The target is a DUF736 family protein from Rhizobium.

Target sequence: MKIGRFERTEQGFKGRIITLECQSEKVEIRSKKEEGAYDVLINGADVGYAKVSGVDRDVIVVQIDDPSFDAPIEAQLRPDGIWFALERKRS

Starting minibinder sequence: SSAKKADKAIEKILDKYPDDDNEMFILDNALEFFKEFRKEVKEGGDPVKVAKKLLKKFKKKMKKHFPDVPKEVDKLVKGMEKYVIKKINQ

The predicted pose of the binder on its target:
């Protein structure tokens, strides 16, 4: 299920996330010095990390957590036409 | 959890309406609900009453756009309502 839409930037990705736990149009997935590693910022706050998948180079595995969440948000960022879709796993 | 139930309802709606525009319609209207909810509560509205009012509006929009899955829309709205009420009480 798609929970977000992102575009590529110089520092990584920017876009939106819409879930029951979190709703923001100001989400950034920002490259770290370590290759294939990212910080995740929502409204400027560091709330997670992302890492290029070890099994698929086109996929970025994203985890977002906050004390207000019942459980971490676990998703994958994938190319989707001219955008990148953030997809939560189907139950 | 109520979040999982809402997600499953969305998945079932999209099984019948698989186009990307349909998924975006759900997400855009969900975002509008949360923005309106936060605004009305910040302005002094009772959170439970505001949530129920705005979810009735959301439900009408969903049923109009997805007329072939009214029961799954009901499940989505119920999941959203339970989640929001739970968070209000925390």
């Amino acid at each position: 299920m798609k929970i977000g839409r992102f575009e590529r930037t110089e520092q990584g990705f920017k876009g939106r996330i819409i879930t029951l736990e979190c709703q923001s149009e100001k989400v950034e997935i920002r490259s770290k010095k370590e290759e294939g590693a990212y910080d995740v910022l929502i409204n400027g706050a560091d709330v997670g990390y992302a890492k290029v998948s070890g099994v698929d180079r086109d996929v970025i595995v994203v985890q977002i957590d906050d004390p207000s969440f019942d459980a971490p948000i676990e998703a994958q960022l994938r190319p989707d036409g001219i955008w990148f879709a953030l997809e939560r796993k189907r139950s | 959890s109520s979040a999982k139930k809402a997600d499953k309802a969305i998945e079932k709606i999209l099984d019948k309406y698989p186009d990307d525009d349909n998924e975006m319609f759900i997400l855009d209207n969900a975002l509008e609900f949360f923005k309106e909810f936060r605004k009305e509560v910040k302005e002094g509205g009772d959170p439970v009453k505001v949530a129920k009012k705005l979810l009735k509006k959301f439900k009408k929009k969903m049923k109009k756009h997805f007329p072939d899955v009214p029961k799954e829309v009901d499940k989505l709205v119920k999941g959203m309502e339970k989640y929001v009420i739970k968070k209000i009480n925390q």

All structures and binding effects here are computed predictions rather than measurements.

Problem. In the binder, L27 on helix 2 rests against the target's strand residues I3 and I18, while K87 on helix 4 pairs with target D70 and hydrogen-bonds to the backbone of target S68. Is predicted binding better after L27→E/K87→A, or not?

Solution. It is worse, and the starting design remains the incumbent, the best so far. No reliable complex emerges, so new contacts cannot be read. Placing a charge against hydrophobic side chains and removing a salt bridge could each be costly.

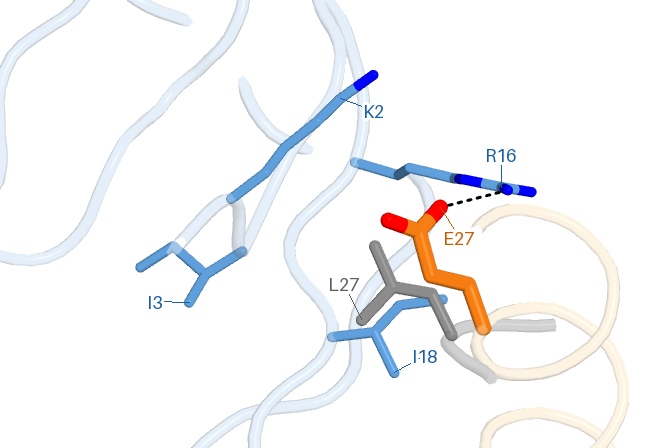
L27→E with target K2, I3, R16 and I18, showing the old side chain in gray, the new in orange and target residues in blue. Here and below, any dashes link polar atoms that lie close in one sampled model; the text follows the consensus of the predictions, so the two can differ.

Problem. Binder I10, on helix 1, lies against target M1, and L27 covers target I3 and I18. Is complex formation predicted to be favoured or disfavoured by I10→F/L27→V?

Solution. Disfavoured, so both are dropped. The binder's placement is uncertain. Phenylalanine may be too bulky, or valine too short to cover the hydrophobic patch.

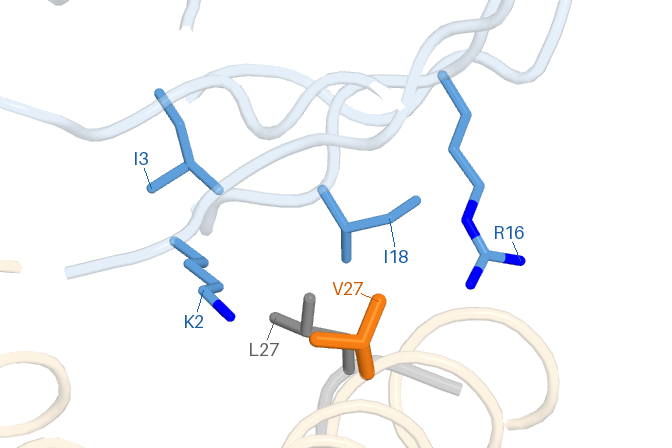
L27→V with target K2, I3, R16 and I18.

Problem. Binder D15 forms a salt bridge with target R90, and Y83 on helix 4 leans on the target's loop residue L20. Is the D15→W/Y83→V variant expected to keep, gain or lose binding?

Solution. It is likely to lose binding and is set aside. Again there is no trustworthy pose. Tryptophan cannot replace the charge pair, and valine offers less surface than tyrosine, so either could be responsible.

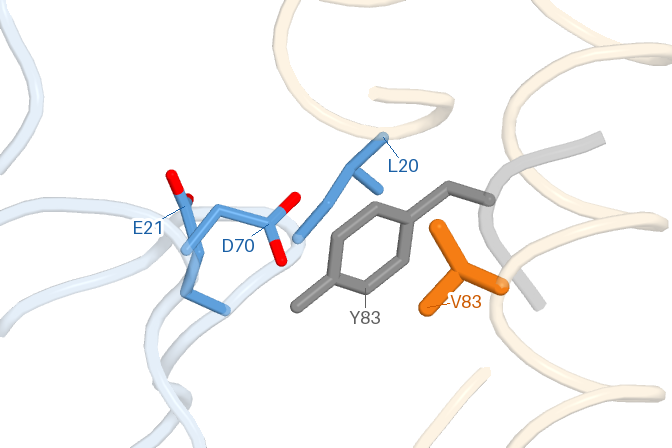
Y83→V with target L20, E21 and D70.

Problem. Binder A6 grazes target L20, which Y83 contacts more fully. True or false: A6→V/Y83→V changes predicted binding very little.

Solution. False; it deteriorates, with no dependable pose, and the incumbent stays. The recurrence of Y83→V casts suspicion on it, although it is not tested alone.

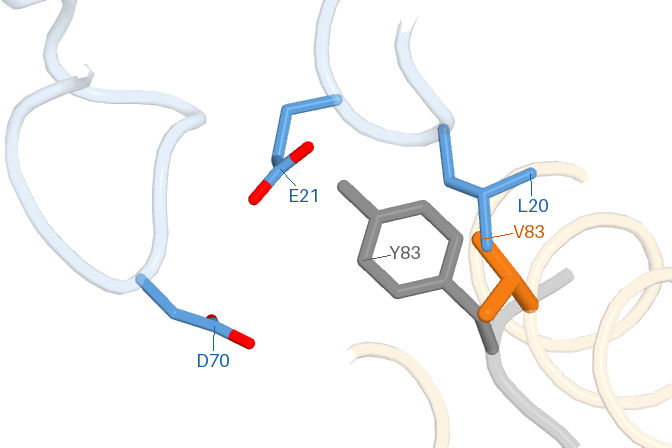
Y83→V with target L20, E21 and D70.

Problem. Binder A3, on helix 1, contacts target L20, and A30 on helix 2 only just reaches target I18. Does A3→V/A30→I improve predicted binding?

Solution. Yes, greatly, and this variant becomes the incumbent. V3 lies against target E21 and I30 settles onto target I18. Binder A6 now meets target L20, and binder E11 hydrogen-bonds to the backbone of target S91. Larger hydrophobic side chains probably fill space the alanines leave empty, though their contributions cannot be separated.

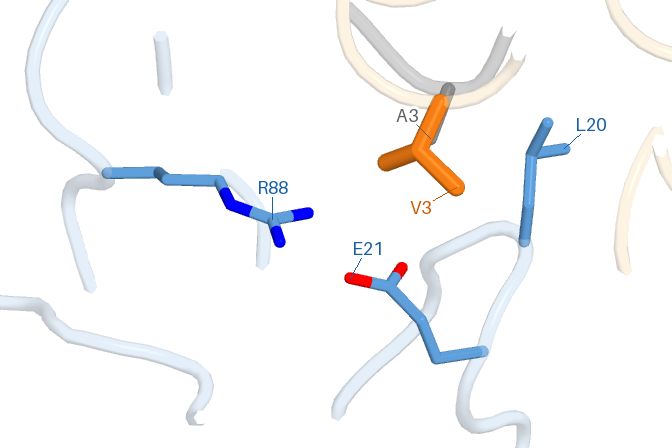
A3→V with target L20, E21 and R88.

Problem. Binder E11 touches target M1 and R90 and bonds to the S91 backbone, while binder D19, in a loop, has no lasting target contact. Does E11→D/D19→G favour or disfavour the modelled complex?

Solution. It disfavours it and is discarded. D11 only brushes target M1, G19 makes no steady contact, and binder D15 loses its salt bridge to target R90. Shorter reach may matter, but so may the flexibility glycine adds to the loop.

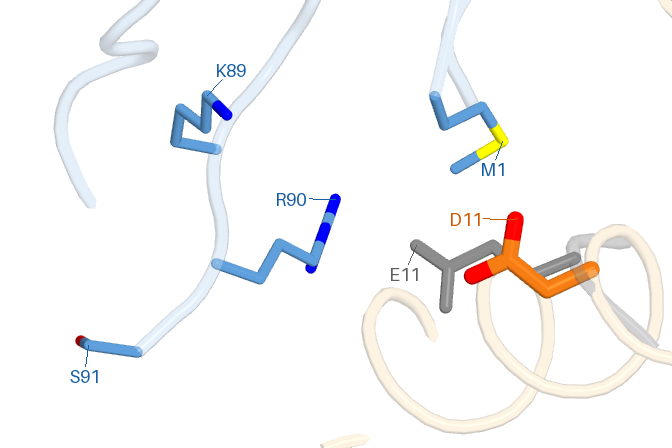
E11→D with target M1, K89, R90 and S91.

Problem. On binder helix 4, G79 skims target L20 and K86 pairs with target D70. Should G79→A/K86→R be expected to keep, gain or lose binding?

Solution. It is likely to gain, and both substitutions are carried forward. The contacts explain little: A79 still skims target L20 and R86 keeps the salt bridge. Binder M24 picks up target R5, while binder E11 loses its backbone bond. Alanine may steady the helix, or arginine may suit the carboxylate better.

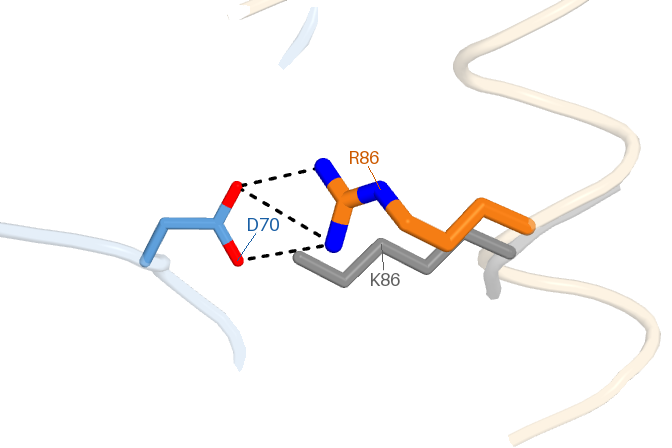
K86→R with target D70.

Problem. Binder D28 forms a salt bridge with target R16, and binder M80 lightly touches target L20. True or false: D28→E/M80→Q leaves predicted binding much as it is.

Solution. False; it worsens, and neither is kept. E28 preserves the bridge, Q80 lies against target L20, and binder Y83 adds target E21, so the contacts do not explain the decline. A polar amide may be a poor neighbour for leucine.

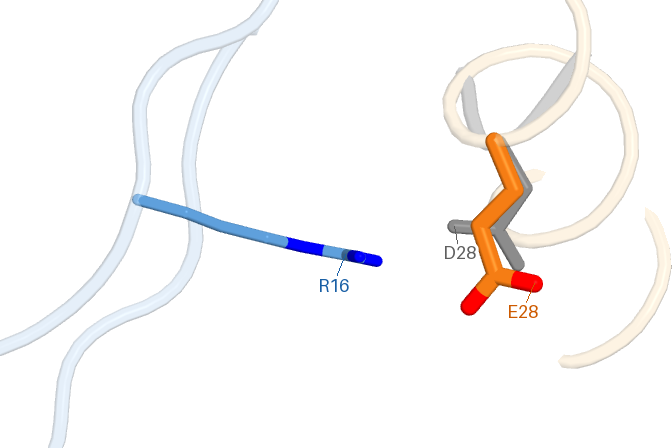
D28→E with target R16.

Problem. Binder F34, on helix 2, sits against target L20 and Q23, and Y83 also covers that leucine. Is predicted binding better after F34→E/Y83→F?

Solution. No, it is far worse, and the incumbent stands. E34 retains target Q23 but loses L20, whereas F83 touches target L20 and E21. Binder A6, E11 and R38 lose their contacts with target L20, M1 and Q23, respectively. Replacing a ring with a charge beside the leucine is the likelier cause, though the lost tyrosine hydroxyl may contribute.

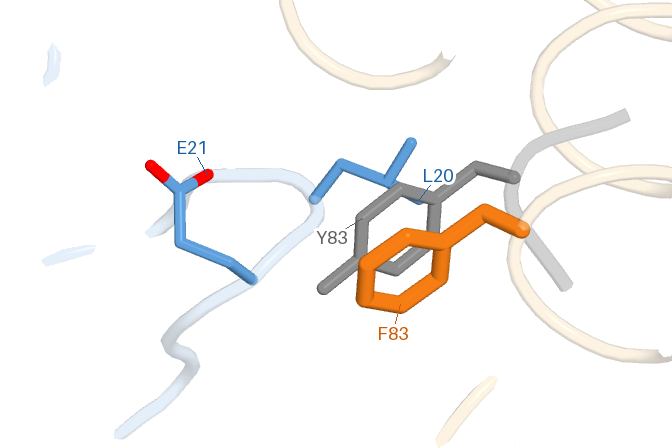
Y83→F with target L20 and E21.

Problem. Binder Y83 rests on target L20, and K87 engages target D70 and the S68 backbone. Is complex formation predicted to be favoured or disfavoured by Y83→R/K87→Y?

Solution. Disfavoured; neither is retained. R83 lies along target L20 and E21 and hydrogen-bonds to the backbones of target L20 and S68, and binder R86 also bonds to that serine's backbone. Y87, however, has no steady partner. The new bonds apparently do not make up for the ring and salt bridge they displace.

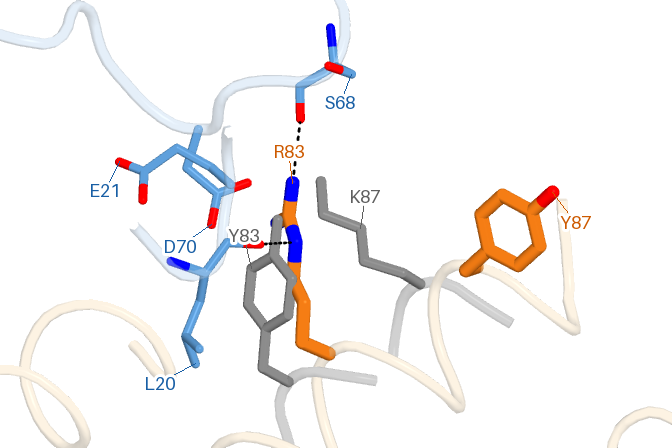
Y83→R/K87→Y with target L20, E21, S68 and D70.

Problem. Binder I10 contacts target M1, and binder L31 spans target I18, Q23 and E25. Is I10→F/L31→I expected to keep, gain or lose binding?

Solution. It is likely to lose a great deal and is rejected. The binder shifts: F10 moves to target I18, I31 keeps only target Q23, and binder D20 and E23 leave target K2 for R16. Extra bulk at 10 or altered branching at 31 may spoil the original fit.

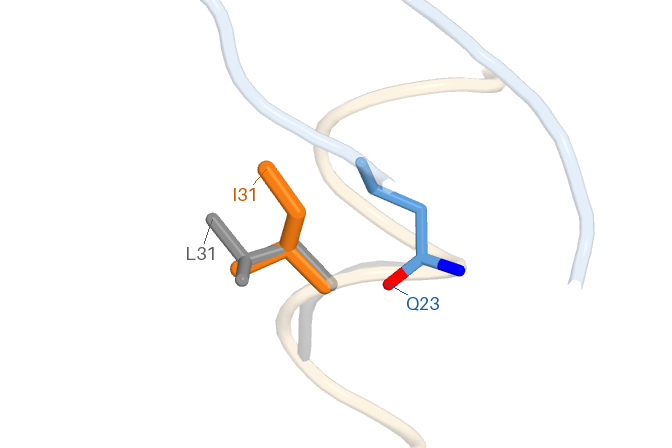
L31→I with target Q23, the old binder laid onto the new pose.

Problem. Neither binder L14, on helix 1, nor L76, on helix 4, touches the target consistently. True or false: L14→N/L76→F changes predicted binding very little.

Solution. False; it improves, giving a new incumbent. N14 just reaches target M1 and F76 just reaches target L20. Binder E11 regains its bond to target S91, while binder A6 slips off the leucine. Such light contacts hardly explain the gain, which may reflect how the binder's helices fit together.

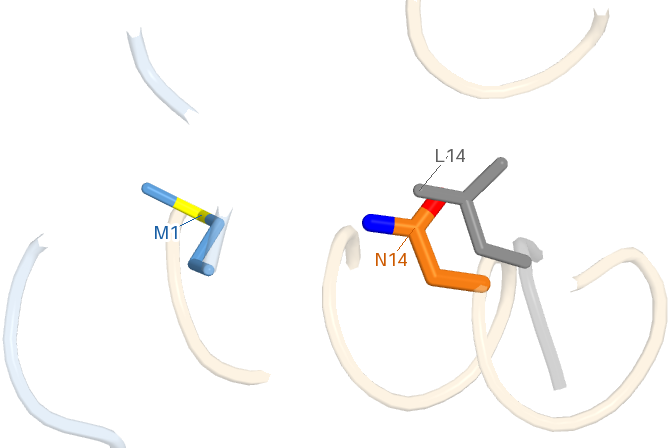
L14→N with target M1.

Problem. Binder E11 contacts target M1, R90 and S91, and binder R86 pairs with target D70. Is predicted binding better after E11→D/R86→H, or not?

Solution. Not better; it is about unchanged, and the incumbent stays. D11 keeps only target R90, and H86 has no lasting contact. The lost interactions seem dispensable here, which cautions against blaming E11→D alone for the earlier decline.

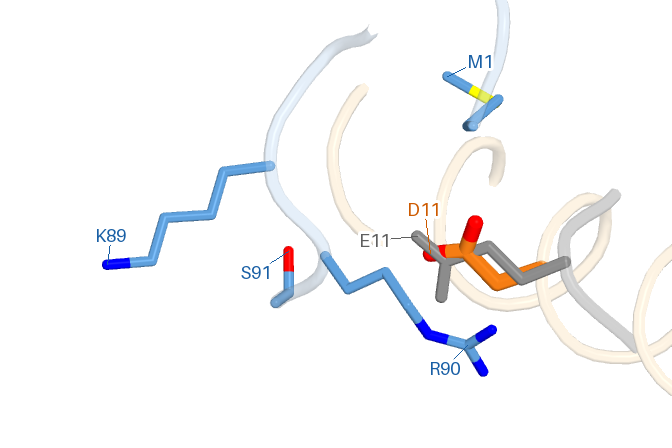
E11→D with target M1, K89, R90 and S91.

Problem. On binder helix 2, M24 lies against target K2 and R5, and L31 against target I18 and E25. Does M24→F/L31→F favour or disfavour the modelled complex?

Solution. Neither, so it is not adopted. F24 adds target G4 and F31 adds target Q23 and S24, but binder K35 loses its salt bridge to target E25. There seems to be room for rings, with the added surface perhaps offset by that loss.

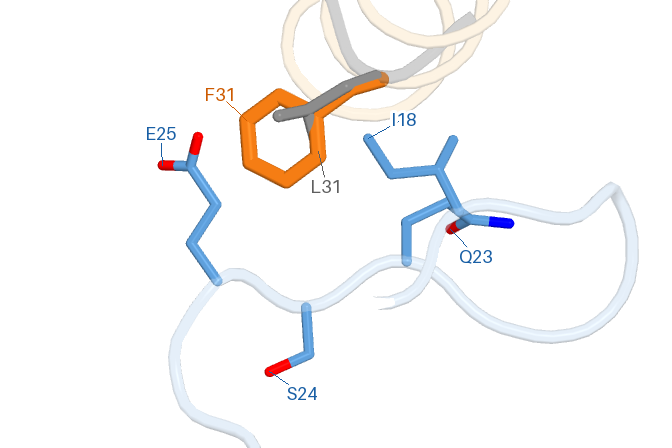
L31→F with target I18, Q23, S24 and E25.

Problem. Binder E23 forms a salt bridge with target K2, and binder M24 touches target K2 and R5. Is E23→R/M24→Q expected to keep, gain or lose binding?

Solution. It is likely to keep it, leaving the incumbent in place. R23 brings a like charge near target K2, while Q24 contacts target R5 and hydrogen-bonds to target R16. Binder D15 loses its salt bridge, and binder E11 switches its backbone bond from target S91 to M1. Flexible side chains, probably exposed to solvent, may absorb the charge reversal.

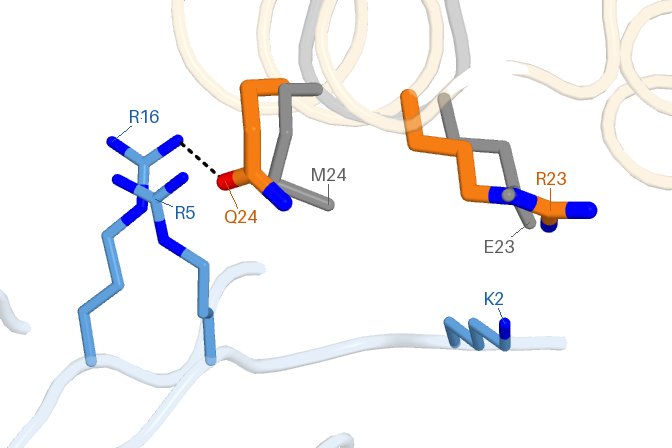
E23→R/M24→Q with target K2, R5 and R16.

Problem. Binder A6 grazes target L20, and binder R38 hydrogen-bonds to target Q23. True or false: A6→S/R38→E changes predicted binding very little.

Solution. True, and neither is carried forward. S6 sits against target L20, binder Y83 adds target E21, and E38 has no steady contact. The arginine's hydrogen bond appears to be worth little.

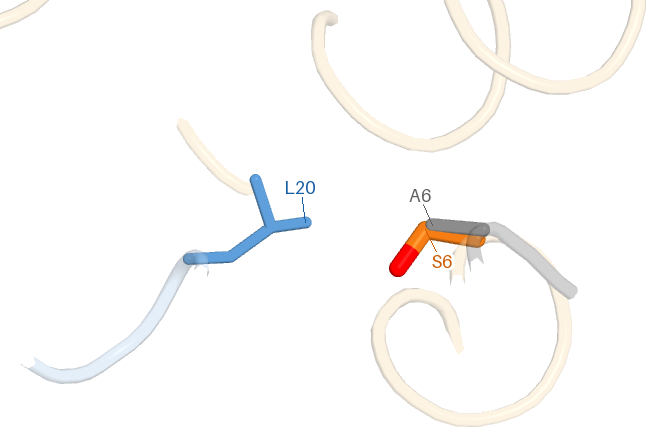
A6→S with target L20.

Problem. Binder E11 meets target M1, R90 and S91, and binder E23 pairs with target K2. Does E11→Q/E23→Q improve predicted binding?

Solution. No, it is about the same, and the incumbent holds. Q11 retains target M1 and R90, while the binder's new Q23 lies against target K2 and bonds to its backbone. Neither negative charge seems essential.

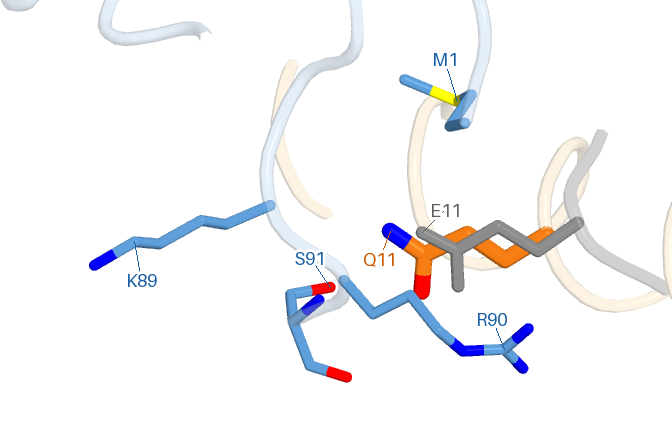
E11→Q with target M1, K89, R90 and S91.

Problem. Binder M24 contacts target K2 and R5, and binder Y83 covers target L20. Is complex formation predicted to be favoured or disfavoured by M24→F/Y83→L?

Solution. Disfavoured, and both are dropped. F24 and L83 keep those partners and binder F76 closes on target L20, but binder K87 loses target S68 and D70. Since M24→F is tolerated alongside L31→F, suspicion falls on Y83→L; tyrosine may help position this end of helix 4.

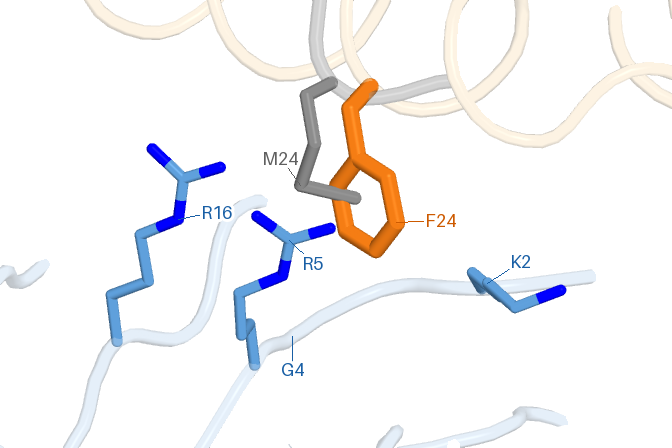
M24→F with target K2, G4, R5 and R16.

The best design overall carries A3→V/L14→N/A30→I/L76→F/G79→A/K86→R. Its predicted binding is far better than that of the start, and its interface is modelled with confidence.

Final sequence: SSVKKADKAIEKINDKYPDDDNEMFILDNILEFFKEFRKEVKEGGDPVKVAKKLLKKFKKKMKKHFPDVPKEVDKFVKAMEKYVIRKINQ

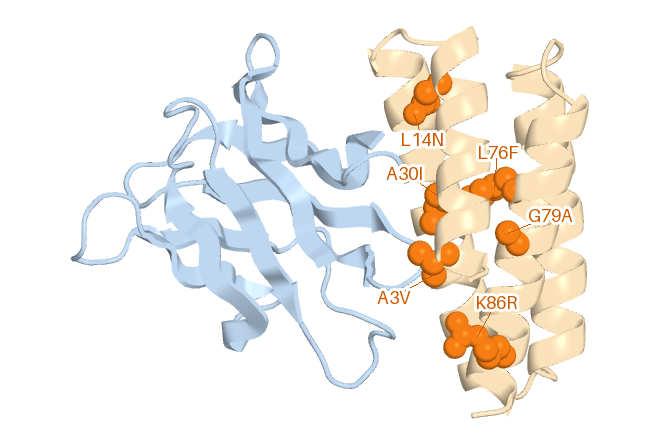
The final complex, with the target pale blue, the binder pale orange and side chains that differ from the start as orange spheres.

Against this target, the predictions favour hydrophobic cover for target M1, I3, I18 and L20, supplied by binder I10, L27, I30, L31, F34, M80 and Y83. The largest predicted gain comes with valine at binder position 3 and isoleucine at 30 together. Asparagine at 14 with phenylalanine at 76, and alanine at 79 with arginine at 86, are also favoured as pairs.

Among the surrounding charges, binder K87 beside target D70 looks most worth keeping, since every variant that loses this contact fares worse. Binder D7, D20 and D28 also pair with basic target residues, but their charges are never removed. Binder positions 11, 23, 24, 38 and 86 tolerate some change without predicted gain.

The predictions argue against acidic residues at binder positions 27 and 34, valine at 27, phenylalanine at 10 and replacing Y83. Because substitutions always come in pairs, each of these warnings is an inference. They also show that extra contacts alone do not ensure better predicted binding.